The target is a putative endonuclease from bacteria.

Target sequence: MRNWYIYLLRCKDNSLYTGITTDVERRFKEHKEGKGAKYTKAKGVINIEKIFSVENKSTALKLEYKIKKLTKKYKEILIKYDKSIVDFFS

Starting nanobody, numbered sequentially along its chain: EVQLVESGGGLVQPGGSLTLSCAASGFDLKFYNLAWYRQAPGKKRELVAYINLSGITDYMKSVKGRFTISRDNAKNSVYLQMNSLRAEDTAVYYCAAKSFIQPRKYWGQGTLVTVSS

A model of the two together, with the target as the first chain:
């Protein structure tokens, strides 16, 4: 069984990028090298600021979609949030 | 092999200051939530300070305003600045890293802080 992760990256313009992966370290390095996504290549990546583990890809995709629709204010709240990501959206 | 090594403990007078350091090897601290714990003789290990990936911190009541946790991801290290030390702060201090990728928590071996006249 392979865990899925949802992560939020801080970009140089202070924006937040949301993604999912099975390997956070590898994916972060790809983003830092400009090989991750158009958005992060264009903006530049400073740091990884939040990671959640989830049980499967279907859950990861569903939650990624929900996080991407959040305003920046609520993404900043999510970064501070200490409970499960499922609880955040319930 | 994953390893956390604390340093900076010692004997200090009340009102004094110490900086504890914790260096990691075998893993990259930027992907971990980090904490300092302490254990005084005959007492349970207790959480002293916490810092998450984005640098957000929290502290136990008795140390808030006196202790500061910080991380330096470039040096793969976490620190605890301890000011205005009191006899009650005497304990073995442990750094810890919690992997959000797995439920495993890594511990250092501890460093002794003694606050005495």
């Amino acid at each position: 069984m392979r865990n899925w992760y949802i992560y939020l990256l801080r970009c140089k313009d202070n924006s937040l990028y949301t993604g999912i992966t099975t390997d956070v370290e590898r994916r972060f390095k790809e983003h830092k090298e400009g090989k991750g996504a158009k958005y992060t290549k264009a903006k530049g990546v400073i740091n990884i600021e939040k990671i959640f583990s989830v049980e499967n890809k279907s859950t990861a995709l569903k939650l990624e979609y929900k996080i991407k629709k959040l305003t920046k204010k609520y993404k900043e709240i999510l970064i501070k949030y200490d409970k499960s990501i499922v609880d955040f959206f319930s | 092999e994953v390893q956390l090594v604390e340093s900076g403990g010692g004997l200090v007078q009340p009102g004094g200051s110490l900086t504890l350091s914790c260096a990691a090897s075998g893993f990259d601290l930027k992907f971990y939530n980090l904490a300092w714990y302490r254990q005084a003789p005959g007492k349970k290990r207790e959480l002293v300070a916490y810092i998450n990936l984005s640098g957000i911190t929290d502290y136990m009541k008795s140390v808030k305003g006196r202790f500061t946790i910080s991380r330096d991801n470039a040096k793969n290290s976490v620190y605890l600045q301890m000011n205005s030390l009191r006899a009650e702060d005497t304990a073995v201090y442990y750094c810890a890293a919690k992997s959000f990728i797995q439920p495993r928590k890594y511990w250092g071996q501890g460093t002794l802080v003694t606050v005495s006249s």

All structures and effects on binding described here are computed, not measured.

What happens with valine in place of Phe100, in the binder's CDR3 loop?

Prediction: Binding is weaker. Neither the starting design nor this variant can be placed reliably on the target, so no contacts explain the difference. The starting design remains the parent, the best design so far, from which the next trial is made.

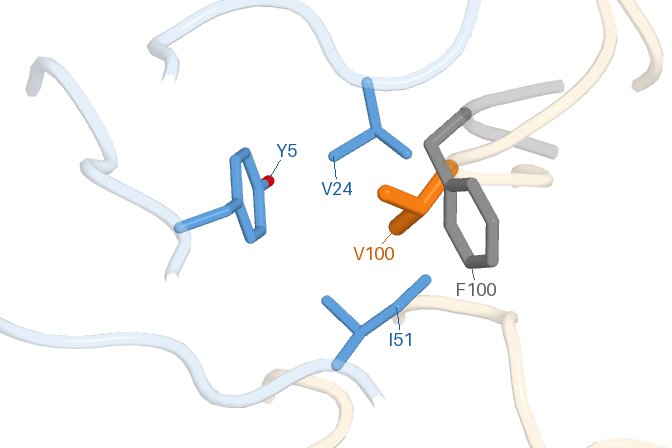
Valine (orange) in place of Phe100 (gray), with the old binder laid onto the new pose near target Tyr5, Val24 and Ile51 (blue). Throughout, dashed lines are the polar contacts of just the one model drawn; the text follows the consensus of the predictions, so the two can differ.

What about isoleucine in place of Lys30 in CDR1, together with arginine in place of Gln102 in CDR3?

Prediction: The pair brings a predicted gain and is carried forward. The binder now has a well-defined position, with its Ile30 against target Phe28 and Ile48, while its Arg102 makes no consistent contact. A branched hydrocarbon plausibly suits those nonpolar neighbors, but this trial cannot separate the two mutations.

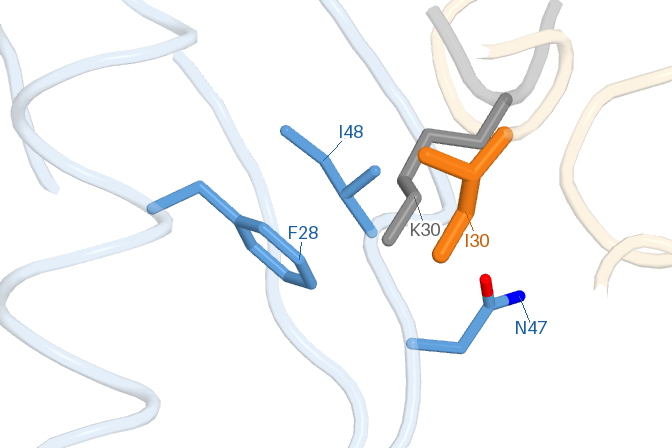
Isoleucine in place of Lys30, near target Phe28, Asn47 and Ile48.

How does the binder fare with valine in place of both Phe31 in CDR1 and Ile101 in CDR3?

Prediction: Binding is much weaker, and the parent stays. In the parent, Phe31 lies against target Val24, Glu25, Phe28 and Ile48, and Ile101 also touches Val24 and Glu25. The variant has no reliable placement. Both mutations shorten nonpolar side chains, which may leave this shared patch poorly filled.

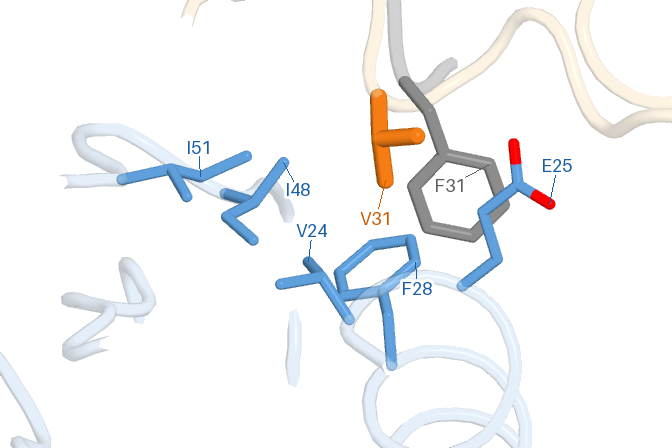
Valine in place of Phe31, near target Val24, Glu25, Phe28, Ile48 and Ile51.

What follows from histidine in place of Phe31, with glutamine in place of Ile56 in CDR2?

Prediction: A large predicted loss follows, so neither is kept. The parent's Phe31 occupies the mostly nonpolar patch around target Phe28, and its Ile56 rests on target Lys80. Where the variant sits is uncertain. Histidine's smaller, more polar ring may suit that patch poorly, although its effect is not isolated here.

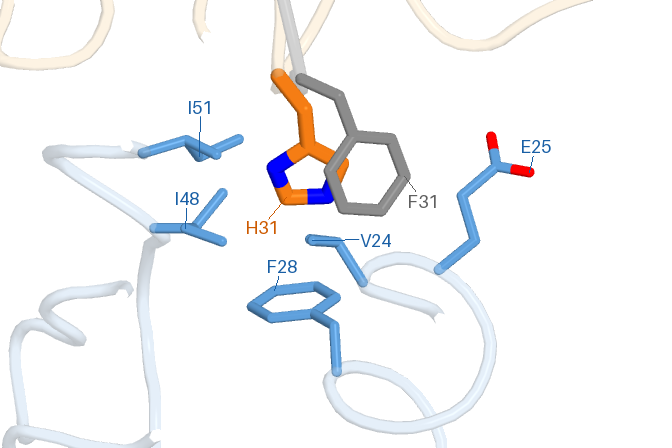
Histidine in place of Phe31, overlaid on the earlier pose near target Val24, Phe28 and Ile48.

What if CDR2 takes aspartate in place of Leu53 and leucine in place of Ile56?

Prediction: Binding is far weaker, and the parent is unchanged. Binder Leu53 normally nestles against target Ile48, Glu49 and Ile51 and makes a backbone hydrogen bond to target Asn47, while binder Ile56 meets target Lys80. The variant finds no dependable arrangement. A negative charge beside those isoleucines and Glu49 is a likely difficulty, but the mutation at 56 may contribute.

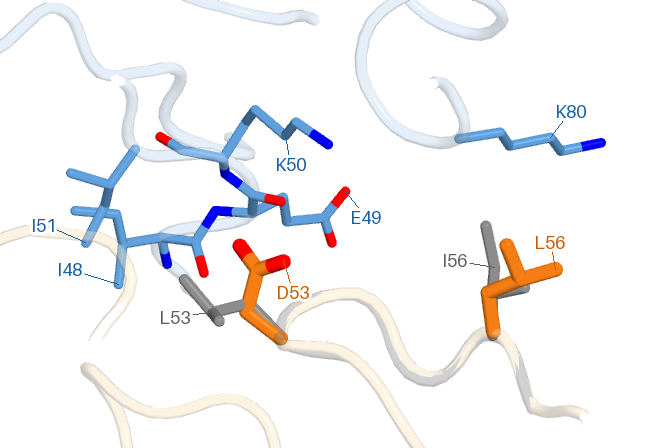
Aspartate in place of Leu53 and leucine in place of Ile56, overlaid on the earlier pose near target Ile48, Glu49, Ile51 and Lys80.

What does leucine in place of the binder's Ile30 do?

Prediction: It causes a large predicted loss and is set aside. Ile30 touches target Phe28 and Ile48, whereas the leucine variant cannot be positioned with confidence. The two side chains have the same atoms and differ in branching, which suggests that nonpolar character alone is not enough here.

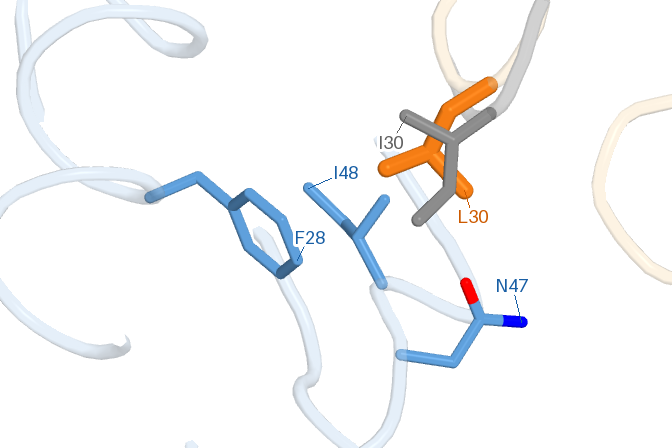
Leucine in place of Ile30, near target Phe28, Asn47 and Ile48.

How do histidine in place of Phe31 and serine in place of Leu53 affect the binder?

Prediction: Binding is much weaker, so the parent stands. Its Phe31 and Leu53 both touch target Ile48, and between them they cover a surface running from a target helix to a strand. With smaller, more polar residues at both positions, no clear binding arrangement emerges. Lost nonpolar packing is a reasonable explanation, though each mutation's share is unknown.

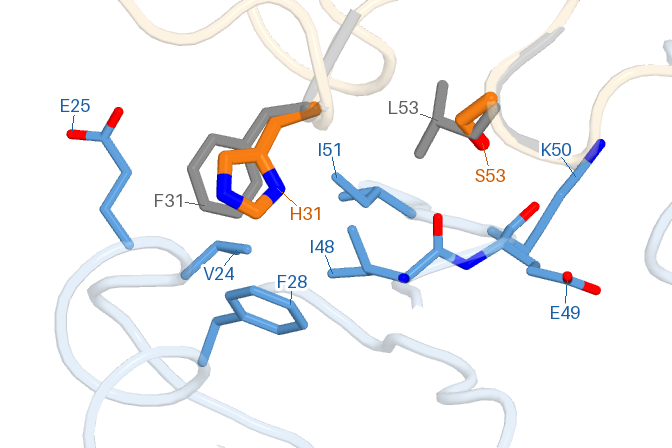
Histidine in place of Phe31 and serine in place of Leu53, overlaid on the earlier pose near target Phe28, Ile48, Glu49 and Ile51.

What comes of arginine in place of the binder's Ile30?

Prediction: Binding is stronger, and this variant becomes the parent. Arg30 keeps isoleucine's contacts with target Phe28 and Ile48 and adds a hydrogen bond to target Asn47. Arginine has a hydrocarbon stem and a tip rich in hydrogen-bond donors, so it probably serves both the nonpolar and the polar parts of this site.

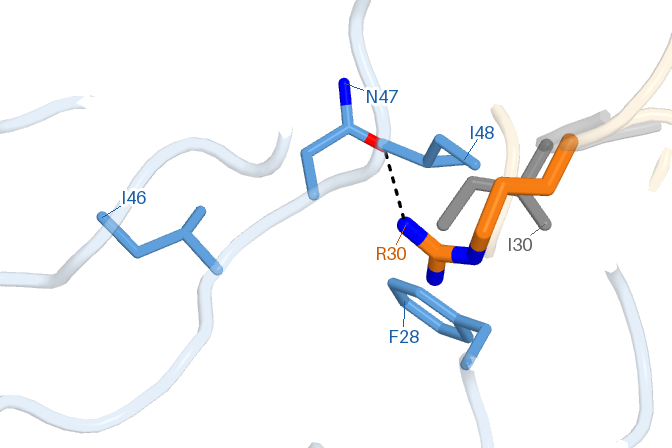
Arginine in place of Ile30, near target Phe28, Ile46, Asn47 and Ile48.

And tyrosine in place of the binder's Arg30?

Prediction: The predicted loss is large, and Arg30 stays. Its packing against target Phe28 and Ile48 and its hydrogen bond to Asn47 give way to an uncertain placement of the whole binder. Tyrosine can also pack and form hydrogen bonds, but its rigid ring may be unable to follow the path of a flexible arginine.

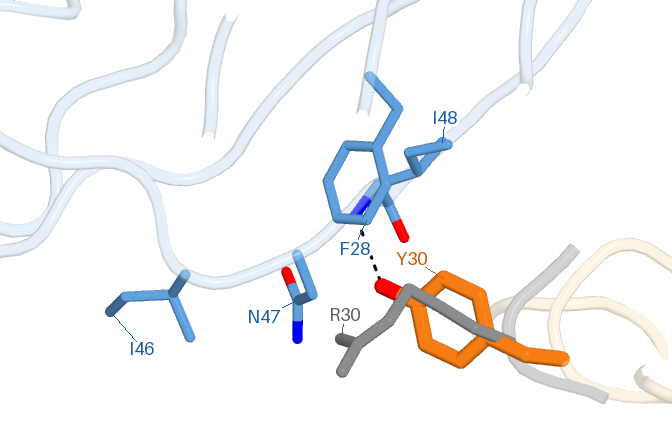
Tyrosine in place of Arg30, near target Phe28, Ile46, Asn47 and Ile48.

What happens when the binder has glutamine in place of Ile56 and proline in place of Phe100?

Prediction: There is a large predicted gain, and both mutations enter the parent. Gln56 rests on target Lys80 and Pro100 on target Ile51, just as their predecessors do. The differences appear nearby, where binder Leu53 now reaches target Lys50 and binder Ile101 reaches target Tyr5. Replacing the bulky ring may let the loops settle closer, though this trial alone cannot assign the credit.

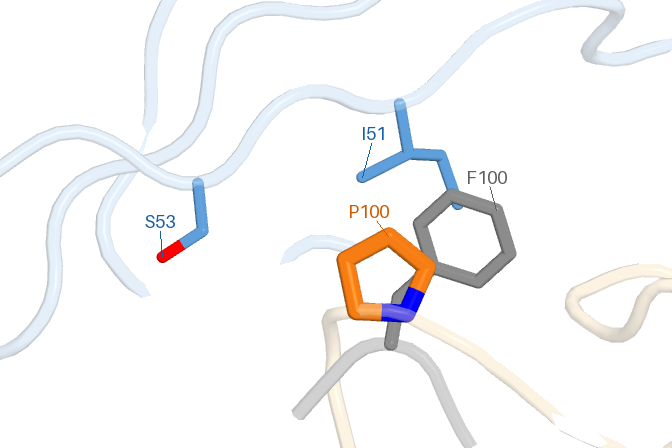
Proline in place of Phe100, near target Ile51 and Ser53.

How does this parent respond to tyrosine in place of Arg30, with leucine in place of Lys98 in CDR3?

Prediction: Binding is far weaker, and both are dropped. Tyr30 touches target Phe28 and Asn47 and hydrogen-bonds to target Lys32, but lacks arginine's contact with Ile48 and its hydrogen bond to Asn47. The binder shifts. Its Asn73 gains a hydrogen bond to Asn47, while its Leu53 loses the backbone bond to that residue and the packing against target Ile48 and Lys50. Position 98 has no consistent target contact before or after, so tyrosine, already unfavorable alone, is the likelier cause.

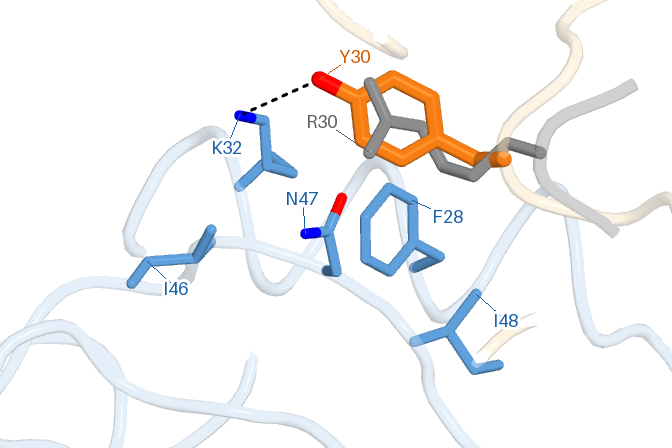
Tyrosine in place of Arg30, near target Phe28, Lys32, Asn47 and Ile48.

What is the effect of tyrosine in place of the binder's Phe31?

Prediction: This mutation alone gives a large predicted loss, so Phe31 is retained. In the parent, its ring contacts target Val24, Glu25, Phe28, Ile48 and Ile51, whereas the variant has no trustworthy placement. Tyrosine adds only a hydroxyl group, suggesting that the site lacks either room or a hydrogen-bond partner for it.

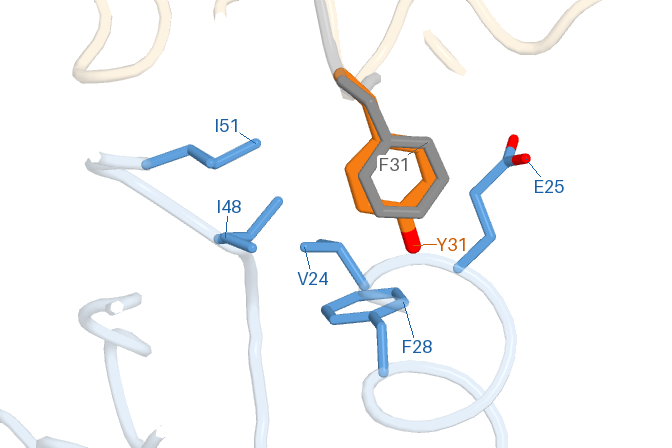
Tyrosine in place of Phe31, overlaid on the earlier pose near target Val24, Phe28, Ile48 and Ile51.

What about isoleucine in place of the binder's Pro100?

Prediction: Binding is about the same, and the parent keeps proline. Ile100 preserves the contact with target Ile51 and extends to target Phe52 and Ser53. Meanwhile, binder Phe31 loses touch with target Ile51, and binder Leu53 with target Lys50. The local additions may simply offset the losses elsewhere.

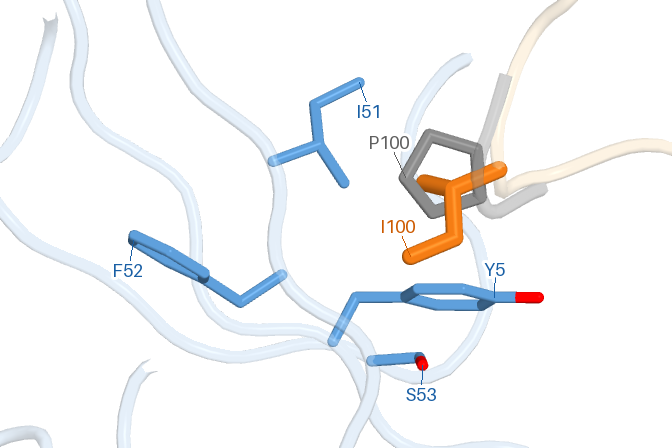
Isoleucine in place of Pro100, near target Tyr5, Ile51, Phe52 and Ser53.

What if CDR1 carries phenylalanine in place of Leu34 and arginine in place of Ala35?

Prediction: Binding is much weaker, leaving the parent as it is. Ala35 sits against target Phe89, but Arg35 has no lasting target contact, and neither residue at 34 has one. The binder moves, losing the hydrogen bond from its Arg30 to target Asn47, along with the contacts of its Phe31 with target Ile51 and its Leu53 with target Lys50. Arginine may be too large and charged for alanine's spot, or the new ring at 34 may disturb the nanobody's own packing.

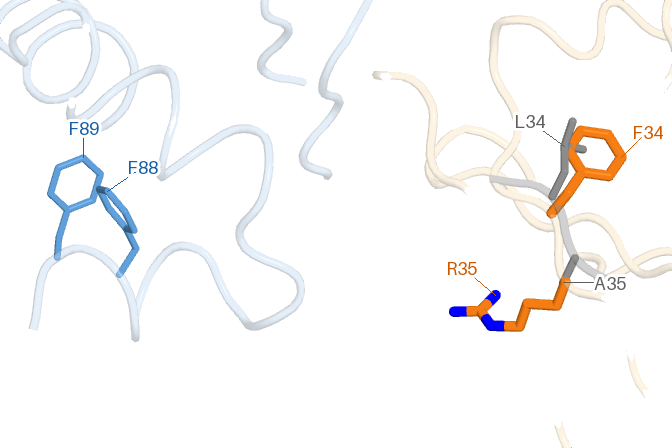
Phenylalanine in place of Leu34 and arginine in place of Ala35, near target Phe88 and Phe89.

What results from glycine in place of Asp28 in CDR1 and arginine in place of Asn52 in CDR2?

Prediction: The result is a predicted loss, and neither is adopted. Glycine removes a negative charge near target Glu25 and makes no consistent contact itself. Where Asn52 only grazes target Ile79, Arg52 forms a salt bridge with target Asp82 but also lies against the positively charged target Lys80. The binder shifts, bringing its Asp58 near Asp82 and pulling its Leu53 off target Ile48. The new repulsions and lost packing may outweigh the salt bridge.

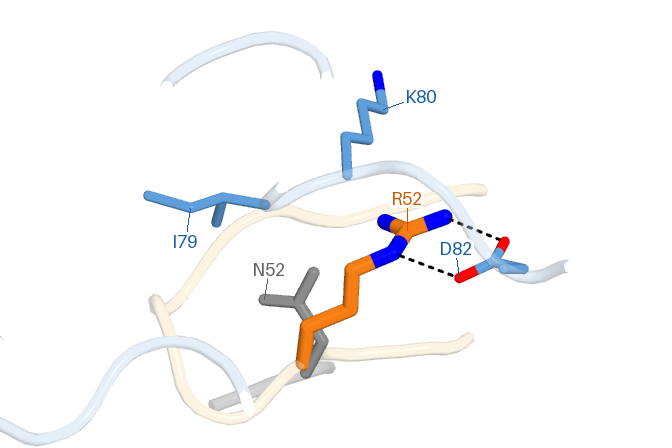
Arginine in place of Asn52, near target Ile79, Lys80 and Asp82.

How does the binder do with lysine in place of Phe31 and leucine in place of its own Ile51, in CDR2?

Prediction: Binding is far weaker, and the parent holds. The variant cannot be reliably located on the target. Binder Ile51 has no regular target contact in the parent, so suspicion falls mainly on lysine, which offers a charged chain where a ring fits among target Val24, Phe28, Ile48 and Ile51.

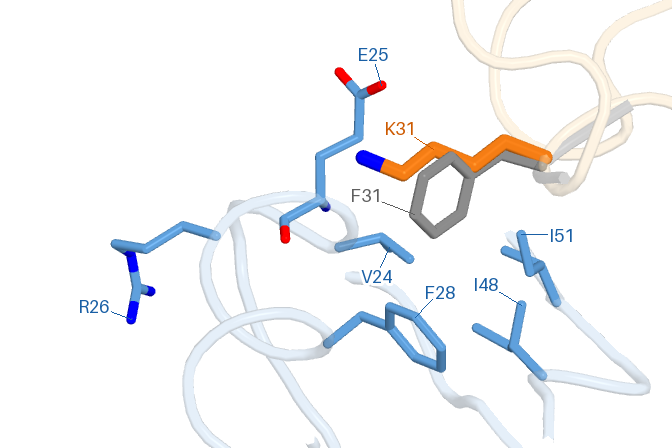
Lysine in place of Phe31, overlaid on the earlier pose near target Val24, Glu25, Phe28, Ile48 and Ile51.

What happens with isoleucine in place of the binder's Gln56?

Prediction: Binding is essentially unchanged, and Gln56 stays. Either side chain rests on target Lys80. Because this trial undoes one half of the Gln56 and Pro100 pair at no evident cost, that pair's predicted gain appears to come mainly from position 100.

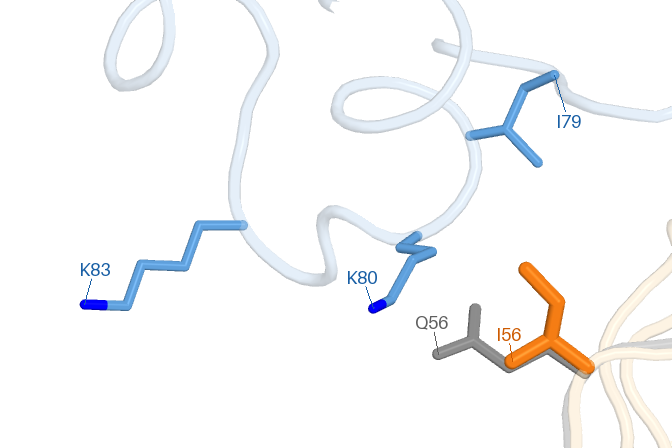
Isoleucine in place of Gln56, near target Ile79, Lys80 and Lys83.

The best design overall has arginine in place of Lys30, glutamine in place of Ile56, proline in place of Phe100 and arginine in place of Gln102. Its predicted binding is much stronger than that of the start, and its interface is modelled with confidence.

Final sequence: EVQLVESGGGLVQPGGSLTLSCAASGFDLRFYNLAWYRQAPGKKRELVAYINLSGQTDYMKSVKGRFTISRDNAKNSVYLQMNSLRAEDTAVYYCAAKSPIRPRKYWGQGTLVTVSS

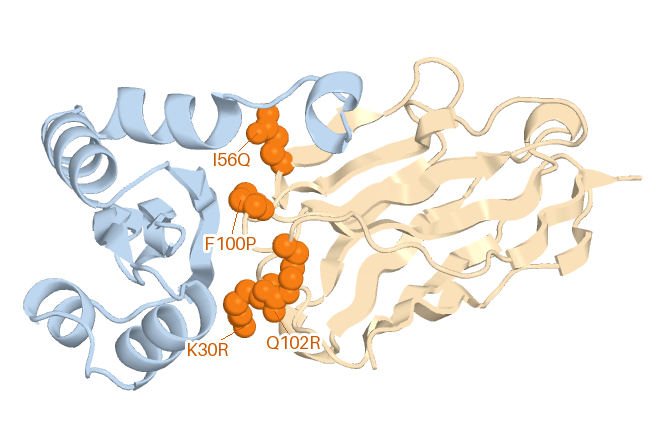
The whole final complex, with the target pale blue, the binder pale orange and side chains that differ from the start as orange spheres.

The predictions favor a binder that closely covers the nonpolar surface formed by target Val24, Phe28, Ile48 and Ile51. On the binder, that means phenylalanine at 31, arginine at 30 to combine packing with a hydrogen bond to target Asn47, and probably leucine at 53, whose replacements are tested only in pairs. Proline or isoleucine suits position 100, although valine's predicted loss in the starting design warns that a smaller residue does not always help. Binder Ile101 adds nonpolar packing, and in the final model binder Arg102 forms a salt bridge with target Glu25.

A second patch, target Ile85, Phe88 and Phe89, meets binder Asn33, Ala35, Tyr37, Leu47, Tyr50, Asp58 and Lys105. Of these, only position 35 is varied, and keeping it small looks prudent. Position 56 accepts either glutamine or isoleucine.

The predictions disfavor leucine or tyrosine at binder position 30 and even an added hydroxyl at 31. Paired mutations also argue against smaller, polar or charged residues at 31 and 53, added bulk at 34 and 35, and a salt bridge that comes at the price of like charges close together.